Interviewer: The target is a capsid protein from Fiersviridae: MPQAIDLVINNGAGTPVAKTFTLMAPAAGYNAIAAWALKEGTIASVFPKITVLARPTGNASKKSQIKLVLPSSYTDTVTGLTKVGSAYEADISVSVPDDFPEALKNDAVAFTKNLVSHALIQSVMRDGSPAS
The starting minibinder is: GKLSDDEIDEEIDKLFNEFTRSLLNLDDLVKELKKVTKEKLTEDEYIELVYKKLRKEVQEKIEKLYEENNQ

Modelled complex:
């Protein structure tokens, strides 16, 4: 039975559709990976996946890492079986120094959120091209 | 020898990345788990068990890394 805290995230359709990433393994504190899967696809290996790890570092900071993996699939022409193809991978790494001012934390999160919403940045994320 | 804080962070990043990428082979991991498990579970239960097993293995490796480095 999944935990009460699943992630509901809209997809990128023309009219966005809310998708529920089911909690597969809850975090049990620092150094424990939390994992979610969107249970859509012909085999479990192609389920879109979200993983999160939060931990203290030895440099008086806390590091949070959030990964999204969106696999593709294809039919193997020799066997006729569905196989995992290429996967889009997104990695968000956040370092919060222990002495970072409390008054700035909401802005740090808001700027991070709004950065990935900016059309220029979304174009970079979609195409994987540097802005050169 | 004793790893620096940055080297420990790098090792943990590698373990987390390996965990996340191993989920691309989930069907193979479920198949292997079925071979060694005497209980009959649903497909969803096997999948959840693989997630929890892999997560626990990573957590244990992280804890061992800190223990060995603090001696």
């Amino acid at each position: 039975m999944p935990q009460a805290i699943d992630l509901v995230i809209n997809n990128g359709a023309g009219t966005p559709v809310a998708k529920t990433f089911t909690l597969m393994a809850p975090a049990a504190g620092y150094n424990a990976i939390a994992a979610w899967a969107l249970k859509e696809g012909t085999i479990a290996s192609v389920f879109p996946k979200i993983t999160v790890l939060a931990r203290p570092t030895g440099n008086a900071s806390k590091k949070s890492q959030i990964k999204l993996v969106l696999p593709s699939s294809y039919t193997d022409t020799v066997t006729g079986l569905t196989k995992v193809g290429s996967a889009y991978e997104a990695d968000i790494s956040v370092s919060v120094p222990d002495d970072f001012p409390e008054a700035l934390k909401n802005d740090a999160v808001a700027f991070t959120k709004n950065l990935v919403s900016h059309a220029l940045i979304q174009s970079v994320m979609r195409d994987g091209s540097p802005a050169s | 020898g004793k790893l620096s804080d940055d080297e420990i962070d790098e090792e943990i990043d590698k373990l987390f990345n390996e965990f996340t990428r191993s989920l691309l082979n989930l069907d193979d991991l479920v198949k292997e788990l079925k071979k060694v498990t005497k209980e009959k579970l649903t497909e969803d239960e096997y999948i959840e068990l693989v997630y929890k097993k892999l997560r626990k293995e990573v957590q244990e490796k992280i804890e061992k890394l800190y223990e060995e480095n603090n001696q």

Designer: All structures and binding effects here are computed estimates that experiments would have to confirm.

Interviewer: What happens when the binder takes F to Y at position 16, Y to F at 51 and Q to E at 59?

Designer: Computed binding holds level, so the baseline stays. Y16 keeps most of the old ring's packing and adds hydrogen bonds to the backbone of target T51, V52 and Q65. Binder F19 and T20 lose contacts with target T51, which may offset that.

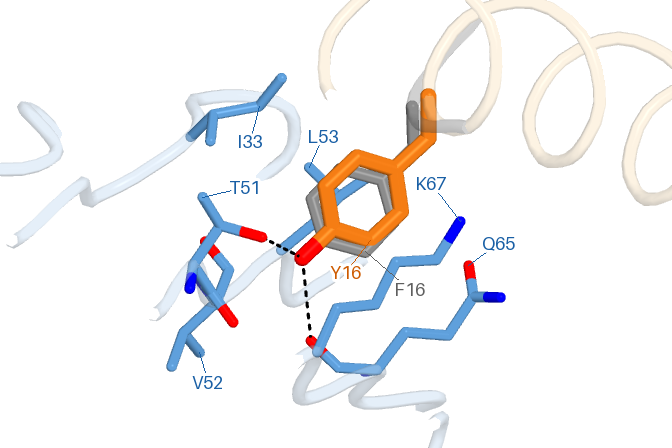
F to Y at binder position 16, near target T51, V52 and Q65, with the old side chain gray, the new orange and the target blue. Throughout, dashed lines are the polar contacts of just the one model drawn; the text follows the consensus of the predictions, so the two can differ.

Interviewer: And D to L at position 5, D to Q at 6 and N to W at 17?

Designer: The calculation shows no preference, and none is kept. W17 reaches target K67, E89 and D91, but Q6 drops the hydrogen bond to target N59, and binder D13 trades salt bridges with target R55 and K63 for one with K67.

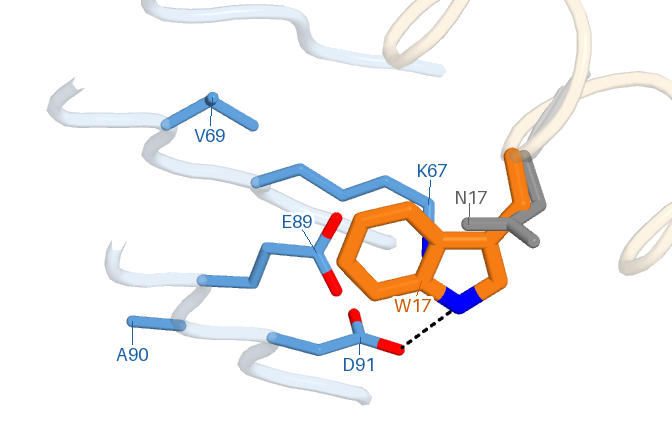
N to W at binder position 17, near target K67, E89 and D91.

Interviewer: What about D to E at position 5, E to K at 48 and K to P at 52?

Designer: Predicted affinity falls. E5 gains a backbone hydrogen bond from target G58, but K48 puts positive charge beside target K39, and proline may strain the binder's second helix.

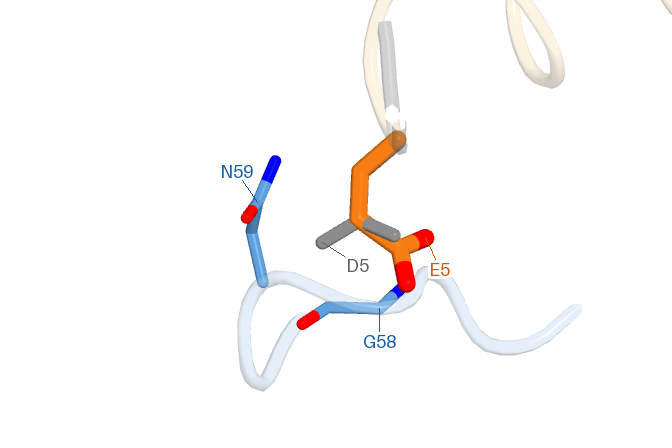
D to E at binder position 5, near target G58 and N59.

Interviewer: Suppose we take D to E at position 9, L to R at 23 and L to Y at 26.

Designer: That variant underperforms in silico. E9 retains the salt bridge to target R55 but not the backbone hydrogen bond. R23 stops packing against target K49, although Y26 now touches it. No single cause stands out.

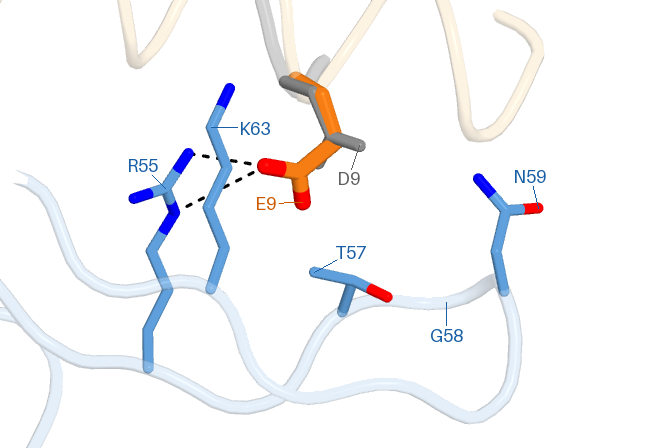
D to E at binder position 9, near target R55 and T57.

Interviewer: How do D to T at position 9, D to L at 13 and E to D at 48 fare?

Designer: Predicted affinity is about the same, so the baseline stands. T9 and L13 give up salt bridges to target R55, but binder D5 forms one instead, perhaps compensating.

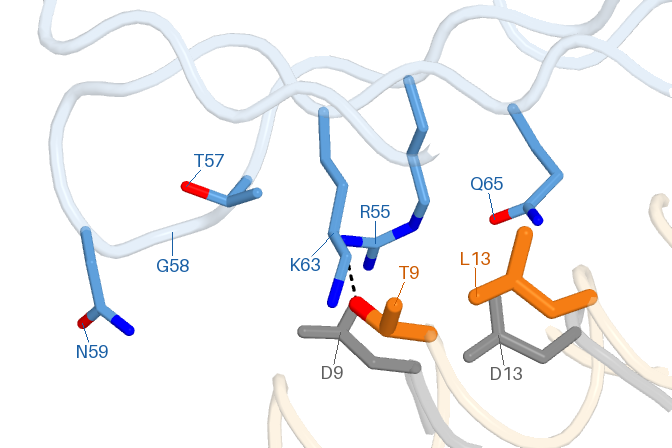
D to T at binder position 9 and D to L at 13, near target R55, K63 and Q65.

Interviewer: And R to M at position 21, N to E at 25 and L to D at 26?

Designer: Computed binding barely moves, and these are dropped too. M21 replaces a salt bridge to target E89 with packing. D26 still rests against target A44 and hydrogen-bonds to S45, so this spot seems to tolerate a polar group.

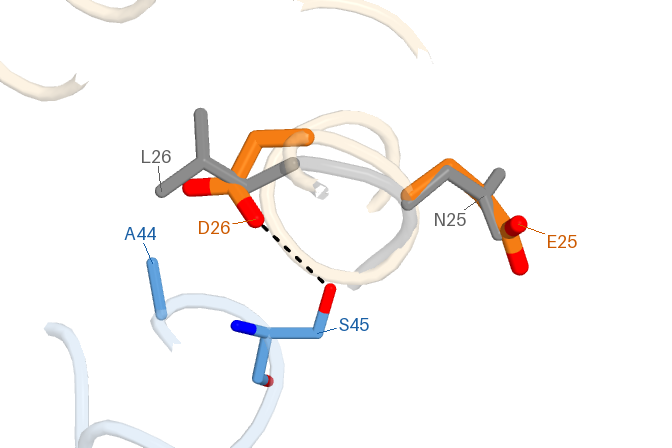
L to D at binder position 26 and N to E at 25, near target A44 and S45.

Interviewer: What comes of D to Y at position 9, D to S at 27 and R to Y at 55?

Designer: The calculation strongly disfavors them. Y9 loses the salt bridge to target R55, and Y55 the hydrogen bond to target P26's backbone, while S27 preserves the aspartate's contacts. Losing the position 9 bridge was tolerated earlier, so ring bulk may matter.

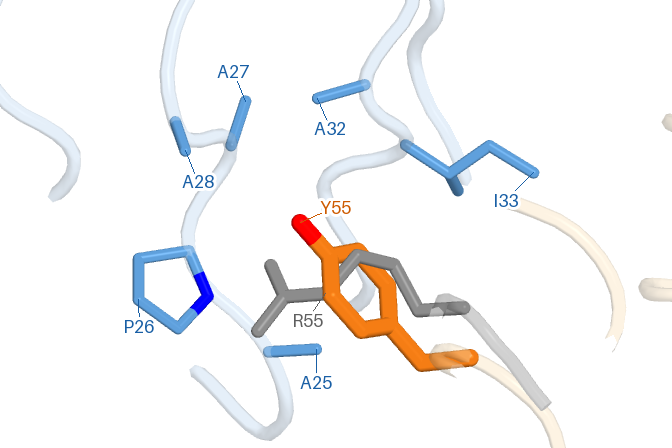
R to Y at binder position 55, near target A25, P26 and I33.

Interviewer: Take F to Y at position 16 with L to T at 23 and E to D at 48.

Designer: It performs on par in silico, leaving the baseline unchanged. Y16 again hydrogen-bonds to the target's strands and T23 still touches target K49, but binder D13 loses its salt bridges.

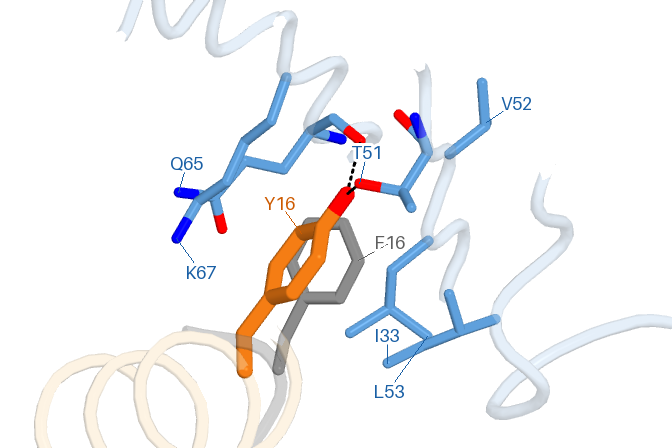
F to Y at binder position 16, near target T51 and Q65.

Interviewer: What about D to I at position 6, D to G at 44 and I to M at 47?

Designer: Computed binding goes down sharply. M47 spreads onto target M24, F47 and K49, yet I6 loses the hydrogen bond to target N59, and binder F19 leaves target A35 and T51. Glycine may also loosen the second helix.

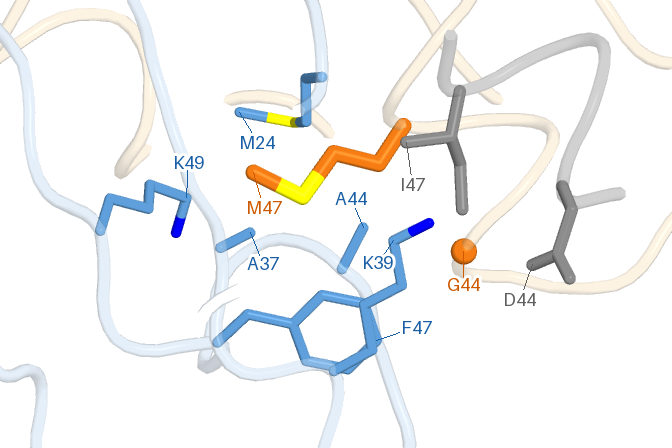
I to M at binder position 47 and D to G at 44, near target M24, K39 and F47.

Interviewer: And I to Q at position 12, F to V at 16 and R to H at 21?

Designer: The result is computed to be neutral, and nothing carries forward. V16 keeps only target I33 and K67, while Q12 takes over L53 and H21 hydrogen-bonds to target E89. The contacts don't fully explain why losing the ring is tolerated.

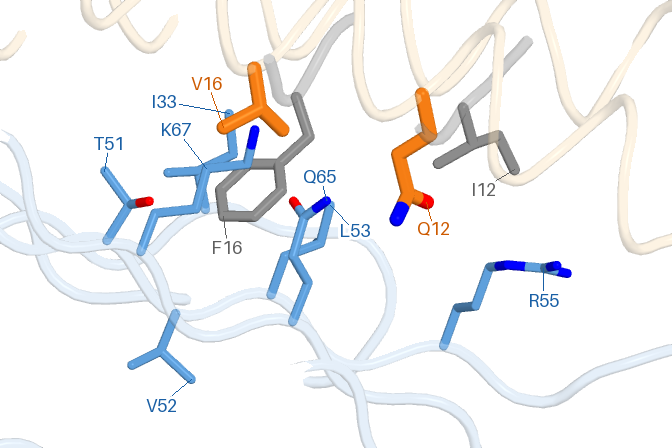
F to V at binder position 16 and I to Q at 12, near target I33, L53 and K67.

Interviewer: How about D to Y at position 5, D to E at 13 and R to E at 55?

Designer: Predicted affinity stays level, so the baseline remains. E13 loses the aspartate's salt bridges. E55 lies against target A32 and I33 without bonding to P26, suggesting that bond is dispensable.

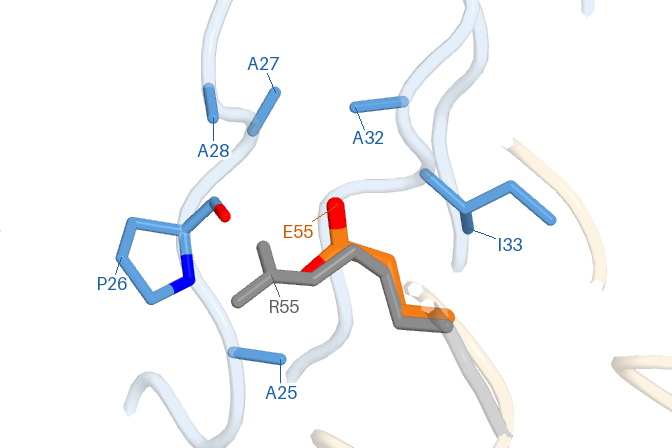
R to E at binder position 55, near target P26, A32 and I33.

Interviewer: What do D to Y at position 5, F to Y at 16 and N to D at 17 give?

Designer: Predicted affinity rises, and this becomes the baseline. Y5 covers target G58 and N59 and bonds to G58's backbone, while Y16 hydrogen-bonds to target T51. D17 only grazes target K67, though their charges are complementary. Both tyrosines appeared in neutral variants, so D17 or the combination may be responsible.

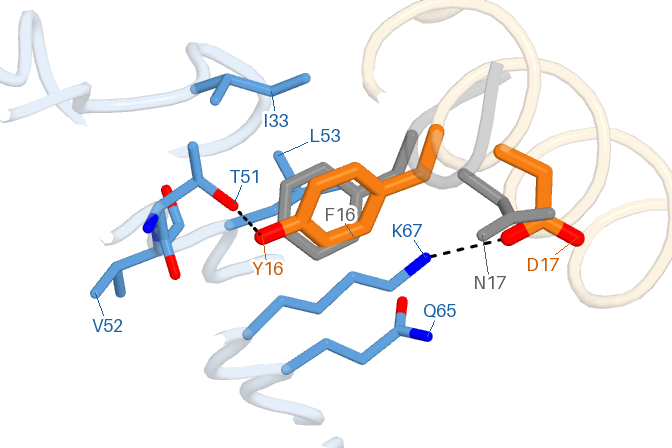
F to Y at binder position 16 and N to D at 17, near target T51 and K67.

Interviewer: From there, E to I at position 11, F to Y at 19 and Y to F at 51?

Designer: The calculation favors this variant, which becomes the new baseline. Y19 extends from target I33 onto T51, F51 keeps its nonpolar packing on target M24 and A35, and I11 makes no lasting contact. Binder D13 also regains target K63. The credit can't be divided.

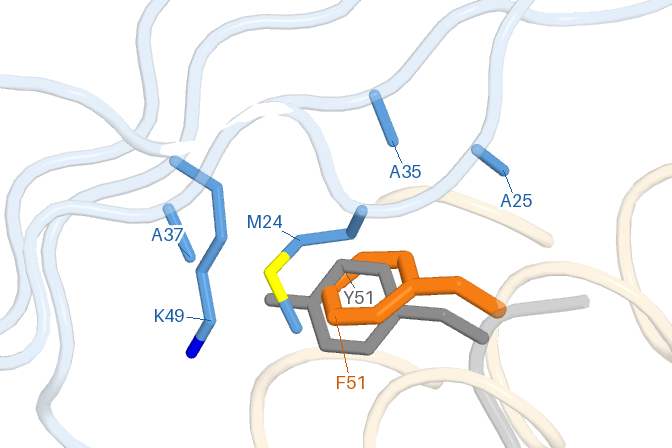
Y to F at binder position 51, near target M24 and A35.

Interviewer: And D to Y at position 17, L to D at 23 and L to V at 26?

Designer: Predicted affinity falls steeply. Y17 forfeits the salt bridge that D17 makes with target K67 in this baseline, and D23 loses hold of target K49. V26 keeps the leucine's contacts, so the other changes are likelier causes.

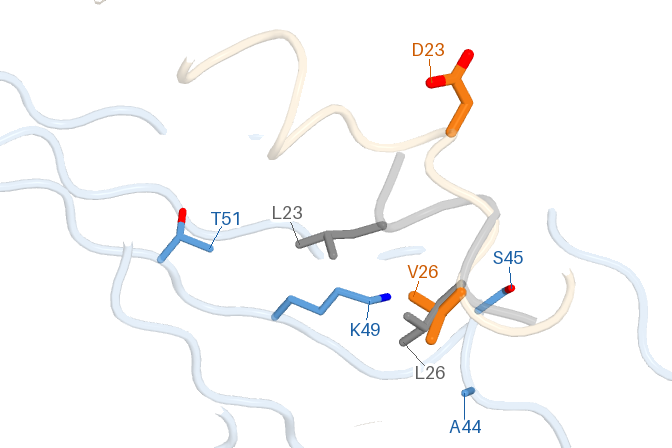
L to V at binder position 26 and L to D at 23, near target A44, S45 and K49.

Interviewer: What follows from Y to S at position 16, D to E at 44 and K to Y at 52?

Designer: It is computed to be unfavorable. E44 and Y52 preserve contacts with target K39 and A25, respectively, but S16 hardly reaches the strands the ring covered. Since valine was tolerated earlier, serine may offer too little nonpolar surface.

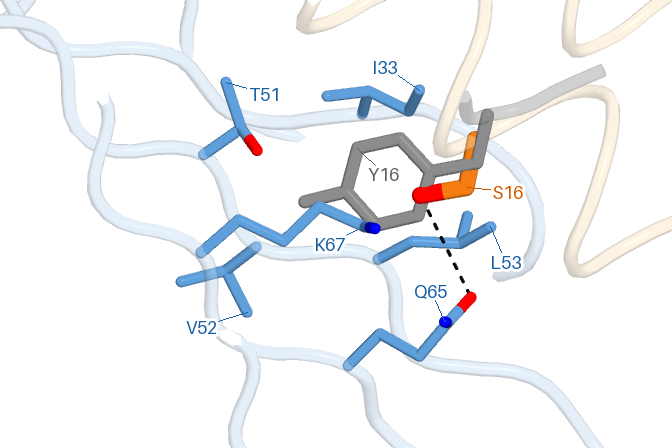
Y to S at binder position 16, near target I33, L53, Q65 and K67.

Interviewer: Consider Y to F at position 19, D to Y at 27 and Q to A at 59.

Designer: That underperforms badly in silico. Y27 loses the aspartate's hydrogen bonds to target A44 and S45, plausibly the main cost. F19 also slips off target T51, and A59 cannot bond to target Y30's backbone.

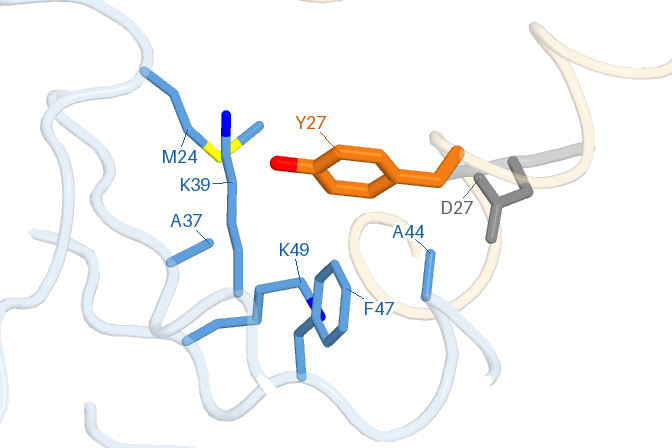
D to Y at binder position 27, near target A44 and F47, with the old binder laid onto the new pose.

Interviewer: What about Y to D at position 5, K to R at 52 and Q to E at 59?

Designer: Computed binding goes down. D5 gives up target N59 and the bond to G58, R52 loosens against target A25, and E59 loses target Y30 and N31. These small losses may add up.

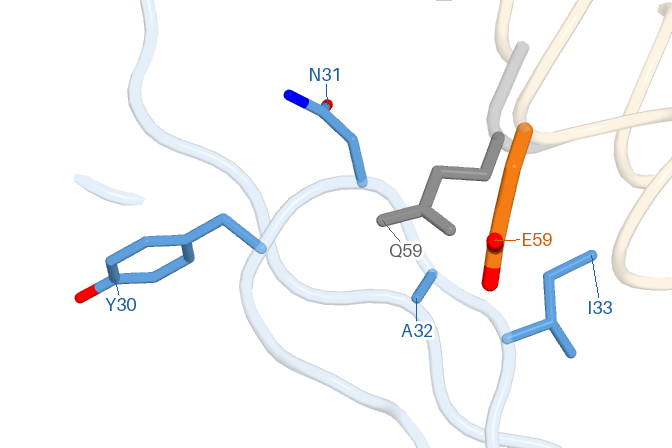
Q to E at binder position 59, near target Y30, N31 and A32.

Interviewer: And Y to G at position 5, D to E at 9 and D to P at 44?

Designer: The calculation disfavors them. G5 has no side chain to cover the target's G58 loop, E9 keeps target R55 but loses K63, and P44 drops the salt bridge to target K39 and may disturb its own helix.

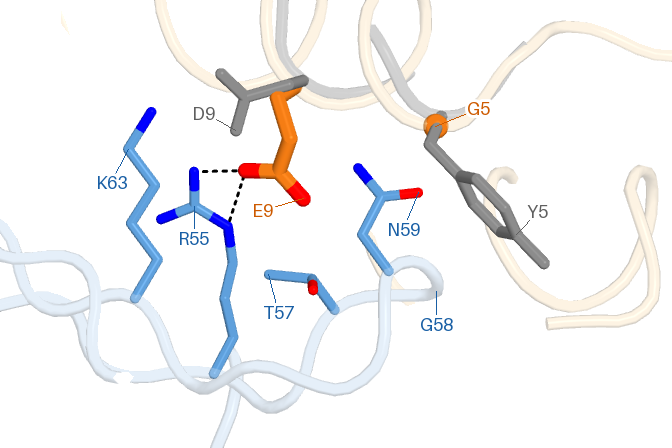
D to E at binder position 9 and Y to G at 5, near target R55, G58 and K63.

Interviewer: Which design comes out best?

Designer: The baseline carrying Y5, I11, Y16, D17, Y19 and F51, which far outperforms the start in silico and has a confidently predicted interface: GKLSYDEIDEIIDKLYDEYTRSLLNLDDLVKELKKVTKEKLTEDEYIELVFKKLRKEVQEKIEKLYEENNQ

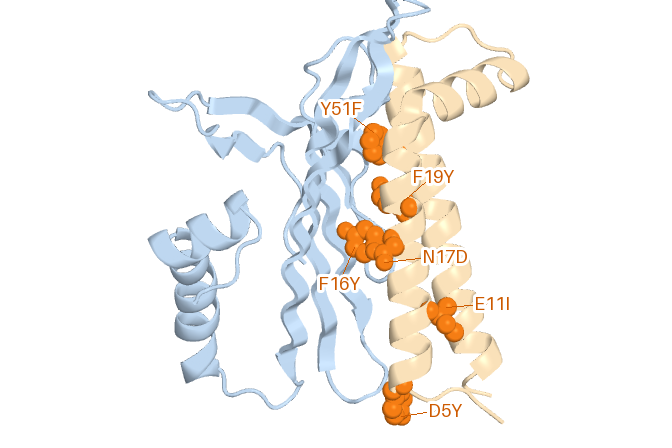
The final complex, target pale blue and binder pale orange, with side chains that differ from the start as orange spheres.

Interviewer: So what does this target want from a binder?

Designer: The predictions favor tyrosine at binder position 16, packing across target I33, T51, L53, Q65 and K67 and hydrogen-bonding to the strands, with Y19 alongside. Aspartates at binder positions 9, 13 and 17 match target R55, K63 and K67, though some bridges are expendable. At the edges, binder Y5 covers the target's G58 loop, L23 rests on target K49, and a small hydrogen-bonding residue at 27, preferably aspartate, meets target A44 and S45. On the second helix, binder I47 and F51 supply nonpolar packing against target M24.

They argue against rings at binder positions 9 and 27, serine at 16, charge at 23, positive charge facing target K39, and glycine or proline in the second helix. Each of those warnings is an inference from changes made together.